The HTH marR-type domain-containing protein from Bacteroidota posed a problem of mixed chemistry. Its site interspersed nonpolar side chains with lysines, arginines, glutamates and amides, spread over helices and loops. A binder had to cover the greasy patches while leaving the polar groups beside them either paired or in water.

Target sequence: MQELTQQASKIQNQDKRLIVNTMRLANAFYESLAIKFKSFDLSAEQFNVLRILRGQQGKPANMCLIQERMISKTSNTTRLVDKLLAKGLVTRTVCEENRRKIEVCITAKGLELLEQIDPILAQKEAELLSKLSSSDKEHFANQIEHILNHFNT

Starting design, a minibinder of 91 residues: MSPAARARRARRAALERFAMRSFAYIFGEDGGGGGLSEADRRFIARLRRRFPRQLRRIAREAPPDEDDAEIFRLMMRALFDLLDEYERAQQ

The two are predicted to dock like this:
Amino acid sequence: MQELTQQASKIQNQDKRLIVNTMRLANAFYESLAIKFKSFDLSAEQFNVLRILRGQQGKPANMCLIQERMISKTSNTTRLVDKLLAKGLVTRTVCEENRRKIEVCITAKGLELLEQIDPILAQKEAELLSKLSSSDKEHFANQIEHILNHFNT
Amino acid sequence: MSPAARARRARRAALERFAMRSFAYIFGEDGGGGGLSEADRRFIARLRRRFPRQLRRIAREAPPDEDDAEIFRLMMRALFDLLDEYERAQQ
């Protein structure tokens, strides 16, 4: 009886191929968007901080709130705020009632920068997804969210 | 070395370890061996020797004040460039 020759796929089965290609796609999106942020002398993480602060609608944010709302949970929020402060895009004050509380607000310059970026970013996002119909986008989003909900249980 | 520099080195080393685990997942298989040719194994072995050196270079050349997310982006780009290289060699 001849021994069965094990025919392996190269380095992936169907599930592994899906996982690796999701990682690859996420990286490709990030690379494409990072080019746009670089033209404004920003990292994607610095942009994320500015968006969080604009969402506060003039209310100050502490470092914990900023960190909690960051897309990347590994971001060094203190360093990001320091860089934005140096660019005049945010202010930082010490709370008089608790000197260990640091409060951060977006400046008018920061808001003006976001106003310039928002339409350019929206156009780039539309380009990246332009091959998908609205129903394709909805189906894709639902499947991704379904998988993501597994990690929130 | 200062405490700040030590902390920075530790964070960058953690990024390198994550990238190495991702490499092991992508190019390793569970047990690795059933259907890979000797040429495939040799090719992957060359990538496995190169990748840690690329990661260390990225970590060392990054400015002291570079965002960890930017360093991570460069490490992931290097990883997926190796995957692209491997896939081209299979054609």

All structures and binding effects described here were predicted by a model, and none was measured experimentally.

At the outset, Y25, I26 and F27 in the binder's first helix lay against target I11, K16, I19 and V20. The third helix placed F80 over target M23, R24 and N27, flanked by salt bridges to target R24 and E31. Each step mutated the current lead, the best design up to that point, and was judged against it.

## Step 1: R73H

R73H, in the third helix, brought a predicted gain in binding and became the current lead. Arginine had rested against target Y30 and E31, forming a salt bridge with the latter. Histidine still touched both but traded the bridge for a hydrogen bond to target N27, suggesting that a compact polar ring suited this spot. Binder E70 also gained a hydrogen bond to target Y30, while the G28 backbone lost its bond to target K16.

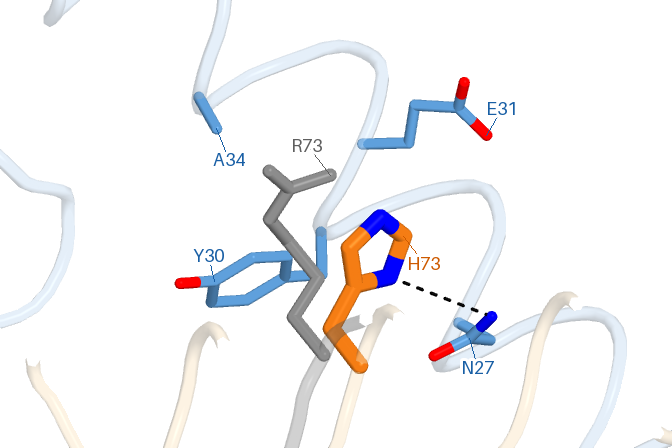
R73H beside target N27, Y30 and E31, with the old side chain gray, the new one orange and target residues blue. Here and below, any dashes link polar atoms that lie close in one sampled model; the text counts only contacts that most of the models share.

## Step 2: E29Q and E66Y

The loop mutations E29Q and E66Y left predicted binding about the same and were not kept. Glutamine gave up the salt bridge from E29 to target K16. Tyrosine lost the backbone hydrogen bond from E66 to target R79 and only grazed target K38 and K83. These loop interactions apparently contributed little, as is common for polar contacts exposed to water.

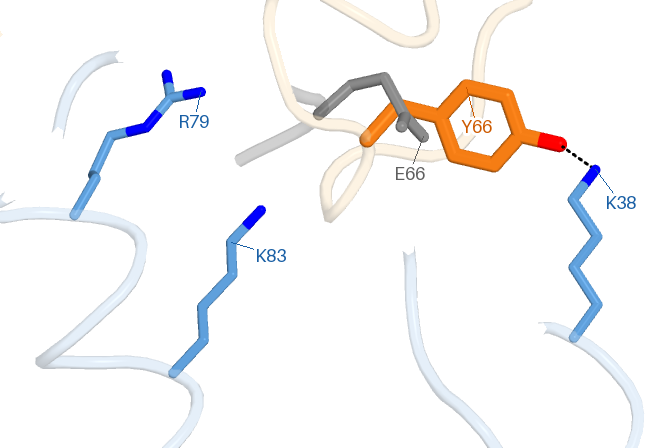
E66Y with target K38, R79 and K83.

## Step 3: E29D and H73R

Combining E29D with the reversion H73R caused a large predicted loss, and the lead stood. E29 had paired with target K16 and H73 with target N27, but the mutant could not be placed reliably on the target. Arginine had been accommodated in the starting design, so the shortened acid may have contributed to the damage.

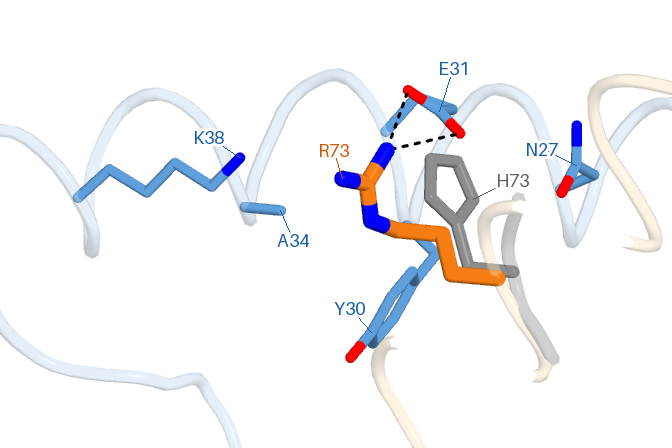
H73R with target N27, Y30 and E31.

## Step 4: H73Y and D84H

H73Y with D84H, both in the third helix, was computed to be unfavorable and was discarded. No dependable model of the complex emerged. Tyrosine may have been too long to reproduce histidine's bond to target N27, and replacing D84 removed a charge that had paired with target R24. Either could have been responsible.

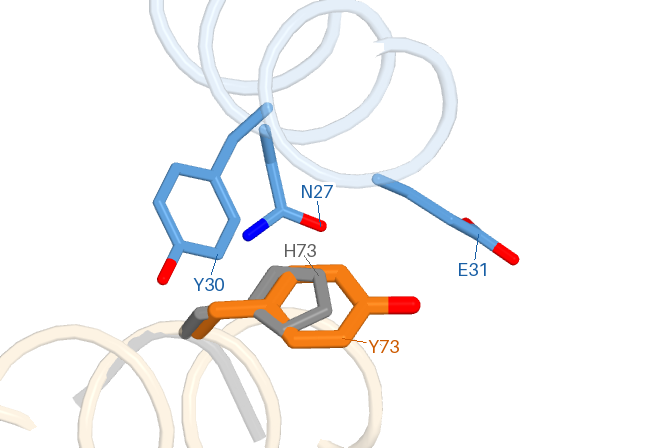
H73Y near target N27, Y30 and E31.

## Step 5: F80L and Q90E

A predicted loss followed F80L and Q90E in the third helix, so neither was retained. Phenylalanine had covered target M23 and R24, whereas leucine lay against R24 and N27. Binder Y25 and I26 also slipped off target V20. E90 formed a salt bridge with target K10, which glutamine had only brushed, but this seemingly could not offset the poorer nonpolar packing.

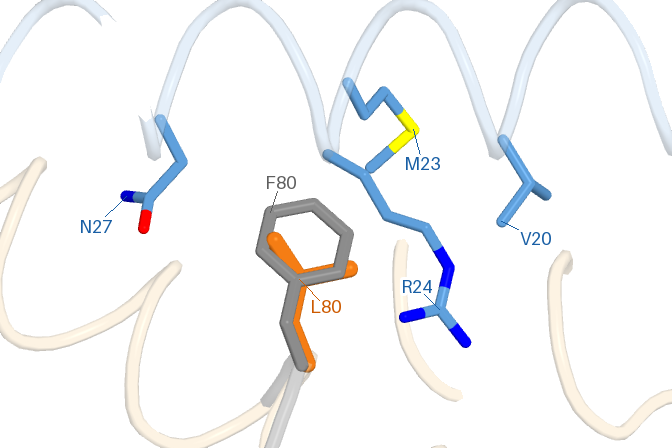
F80L among target V20, M23, R24 and N27.

## Step 6: F80I

F80I alone produced a large predicted loss and was rejected. The binder's placement became too uncertain to show what replaced the ring's contacts with target M23 and R24. Since isoleucine is also hydrophobic, shape probably mattered: a side chain branched near the backbone lacks the reach and flat face of phenylalanine.

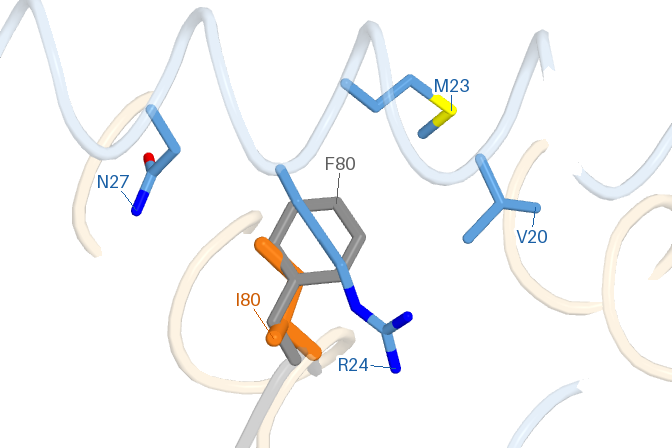
F80I with target V20, M23, R24 and N27.

## Step 7: I26Y

In the first helix, I26Y was computed to be strongly unfavorable, leaving the lead unchanged. Isoleucine had made an aliphatic contact with target V20, while the tyrosine variant had no credible bound arrangement. A longer, hydroxyl-tipped ring may simply not have fitted there.

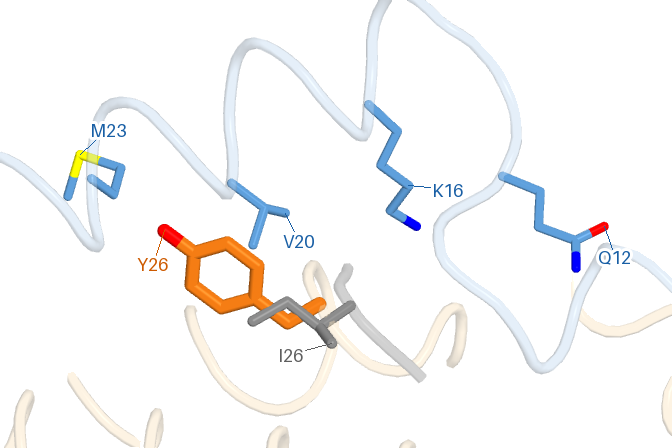
I26Y with target Q12, K16, V20 and M23.

## Step 8: E66W and E87Q

E66W in a loop and E87Q in the third helix were together computed to be neutral and were set aside. Tryptophan, like tyrosine before it, lost the backbone bond to target R79 and skimmed target K38 and K83. E87 had only lightly touched target Q12 and R24 in this lead, and glutamine still brushed Q12, so there may have been little to lose.

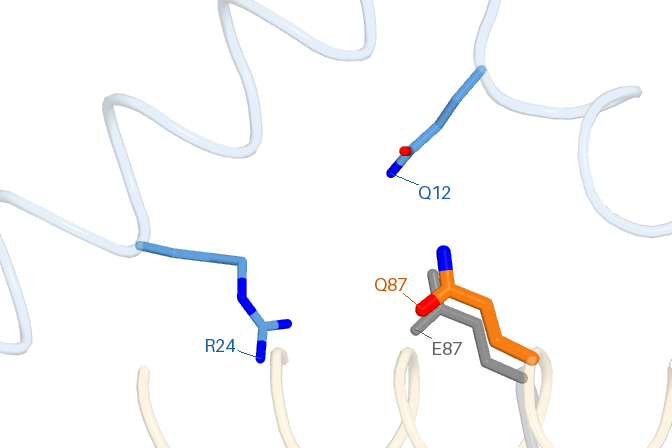
E87Q beside target Q12 and R24.

## Step 9: R9A and S37T

R9A in the first helix and S37T in the following loop gave a predicted gain, and both entered the current lead. Position 9 had no lasting target contact before or after, and T37 added only a glancing touch on target K10. The clearer changes lay elsewhere: the binder's G28 backbone regained its hydrogen bond to target K16, and G31 bonded to target N13, including backbone to backbone. The glycine-rich loop may have settled better, though neither mutation could be credited alone.

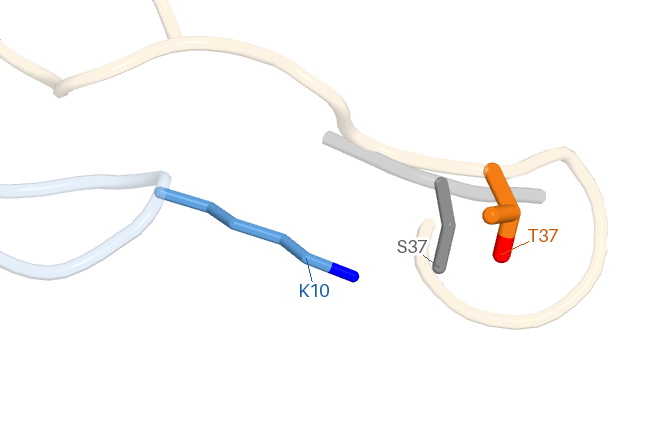
S37T near target K10.

## Step 10: E70T and H73L

The third-helix pair E70T and H73L led to a predicted loss and was dropped. E70 had hydrogen-bonded to target Y30, whereas threonine made no persistent contact. Leucine nestled against target N27 and Y30 but lost histidine's hydrogen bonding to N27. Covering these polar groups without partnering them was the likely cost.

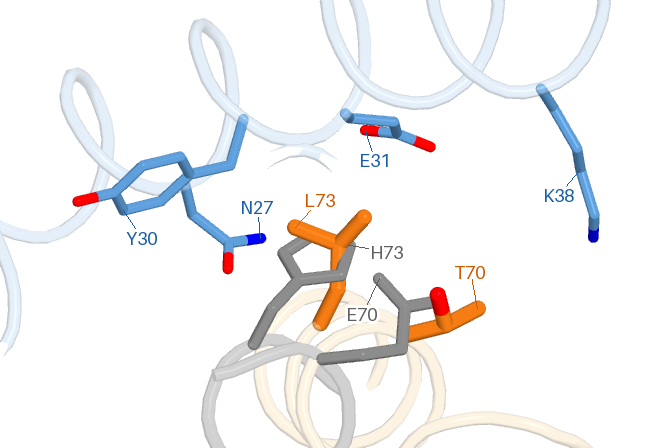
H73L and E70T with target N27, Y30 and E31.

## Step 11: D65Q and A69Y

D65Q in a loop and A69Y early in the third helix were computed to be unfavorable, and the lead was retained. Position 65 stayed at the fringe of target K83. Tyrosine extended alanine's contact with target Y30 to include E45 and S72, yet binder G28, G31 and G33 lost backbone hydrogen bonds to target K16, N13 and S9, respectively. Bulk at one end of the interface may have loosened the other.

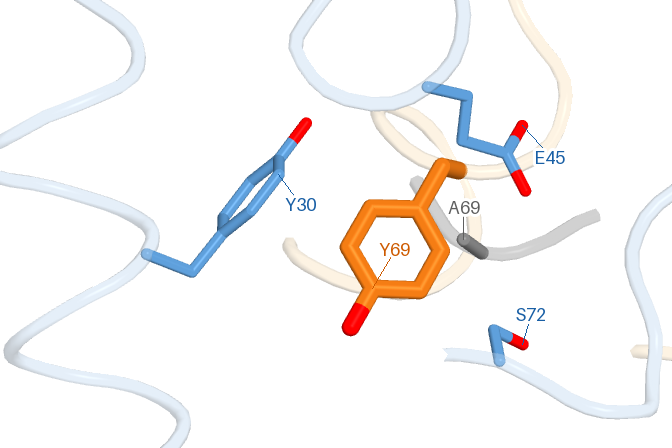
A69Y with target Y30, E45 and S72.

## Step 12: G31V and D65Y

The loop mutations G31V and D65Y resulted in a predicted loss and went no further. Valine forfeited glycine's hydrogen bonds to target N13 and scarcely reached target K16. Binder F27, G28 and G33 also lost contacts with target I11, K16 and S9, although position 65 progressed from a light touch to a backbone bond with target K83. Glycine plausibly allowed a loop shape that valine resisted.

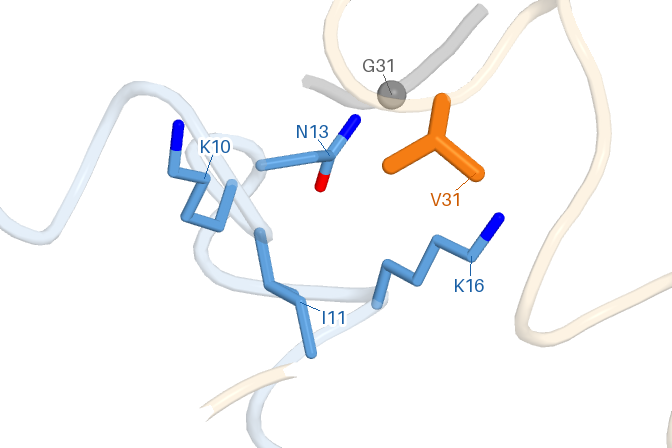
G31V with target K10, I11, N13 and K16.

## Step 13: F80W and L83F

F80W and L83F, a turn apart in the third helix, brought a large predicted loss and were abandoned. Tryptophan kept phenylalanine's contacts with target M23, R24 and N27 and added V20, while position 83 remained marginal. However, the binder shifted, losing contacts from F27, G28 and G31 and bringing E70 near the like charge of target E45. The larger rings had probably pushed it out of register.

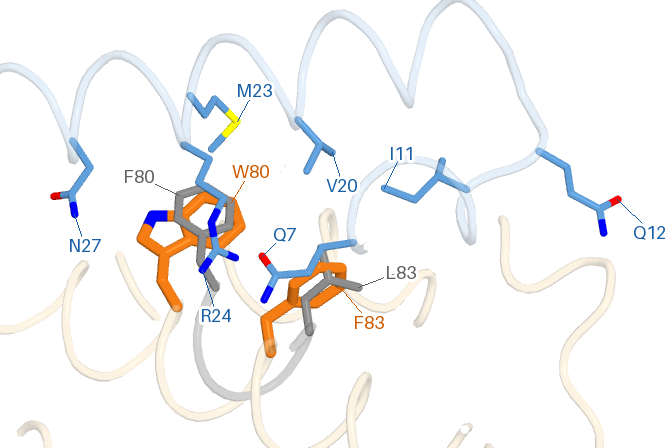
F80W and L83F with target I11, V20, M23, R24 and N27.

## Step 14: E66M and L74K

E66M in a loop and L74K in the third helix were computed to be favorable and joined the current lead. Neither position engaged the target steadily, before or after. Binder D67 gained contact with target E45 and a hydrogen bond to target S75, while G28 and G31 lost their bonds to target K16 and N13. This mixed exchange did not clearly explain the gain.

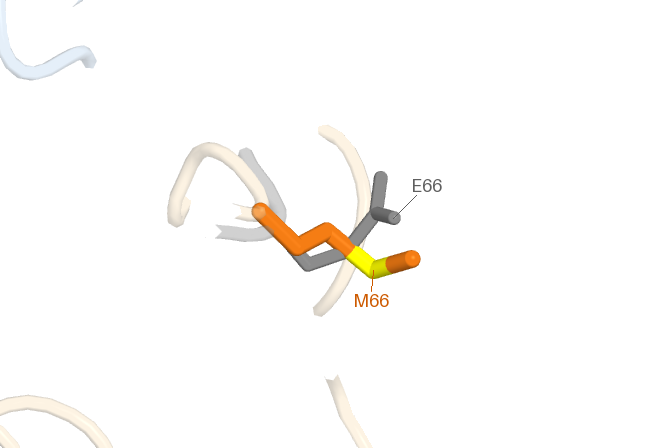
E66M, with no target residue close enough to be drawn.

## Step 15: S22N and P52E

S22N in the first helix and P52E in the second yielded a predicted gain, and both were carried forward. Asparagine reached target M23, which serine had not, and the backbones of binder I26, G28 and D30 gained hydrogen bonds to target K16. Position 52 stayed off the interface, although replacing proline may have steadied its helix. The two contributions were not separated.

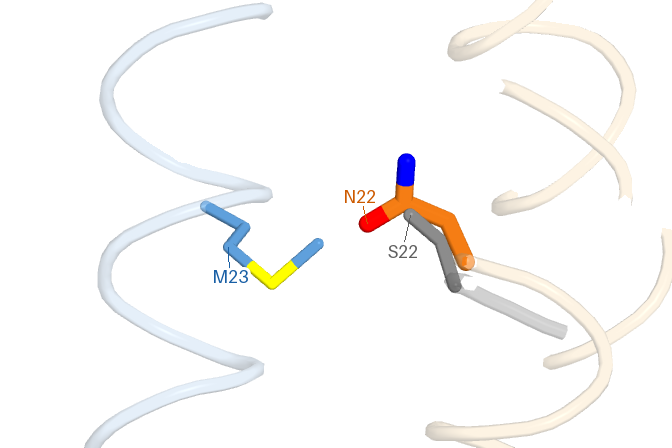
S22N beside target M23.

## Step 16: H73R

The reversion H73R, now made alone, gave a predicted loss, and histidine stayed. Arginine kept contact with target Y30 and formed a salt bridge with target E45, but gave up the hydrogen bond to target N27. Binder E87 also lost its salt bridge to target R24. As in step 1, the short polar ring appeared to fit better than a long charged chain.

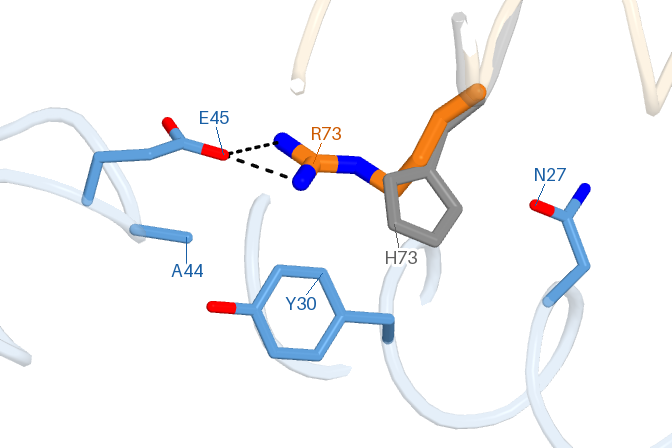
H73R with target N27, Y30, A44 and E45.

## The final design

The best design was the lead from step 15, carrying R9A, S22N, S37T, P52E, E66M, R73H and L74K. It showed a large predicted gain over the start, with a confidently modelled interface.

Final sequence: MSPAARARAARRAALERFAMRNFAYIFGEDGGGGGLTEADRRFIARLRRRFERQLRRIAREAPPDMDDAEIFHKMMRALFDLLDEYERAQQ

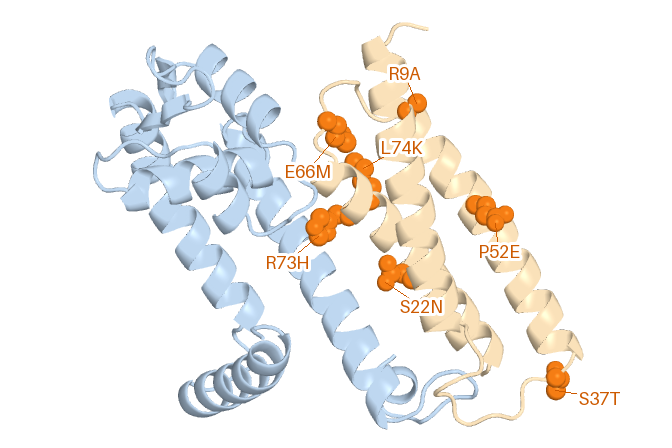
The whole final complex, with the target pale blue, the binder pale orange and side chains that differ from the start as orange spheres.

## What the target asked of a binder

The predictions favored nonpolar side chains of closely matched size: phenylalanine at binder position 80 over target M23, R24 and N27, and isoleucine at 26, beside Y25, against target V20. At 73 they favored histidine, which could both lean on target Y30 and hydrogen-bond to target N27. They also favored glycine at 31, in a loop whose backbone bonded to target S9, K10, N13 and K16.

Around these features, the final model set binder N22 against target M23 and paired binder D40 with target K10, D65 with K83, R77 with E31, and D84 and E87 with R24. None of these was tested singly.

The predictions went against designs with aliphatic or larger replacements for F80, tyrosine at 26 or 69, valine at 31, or arginine, leucine or tyrosine at 73, although several of these were tried only alongside another mutation. An added salt bridge or a broader local contact brought no predicted benefit in those designs when the packing on target V20 or the hydrogen bonding of the glycine-rich loop gave way.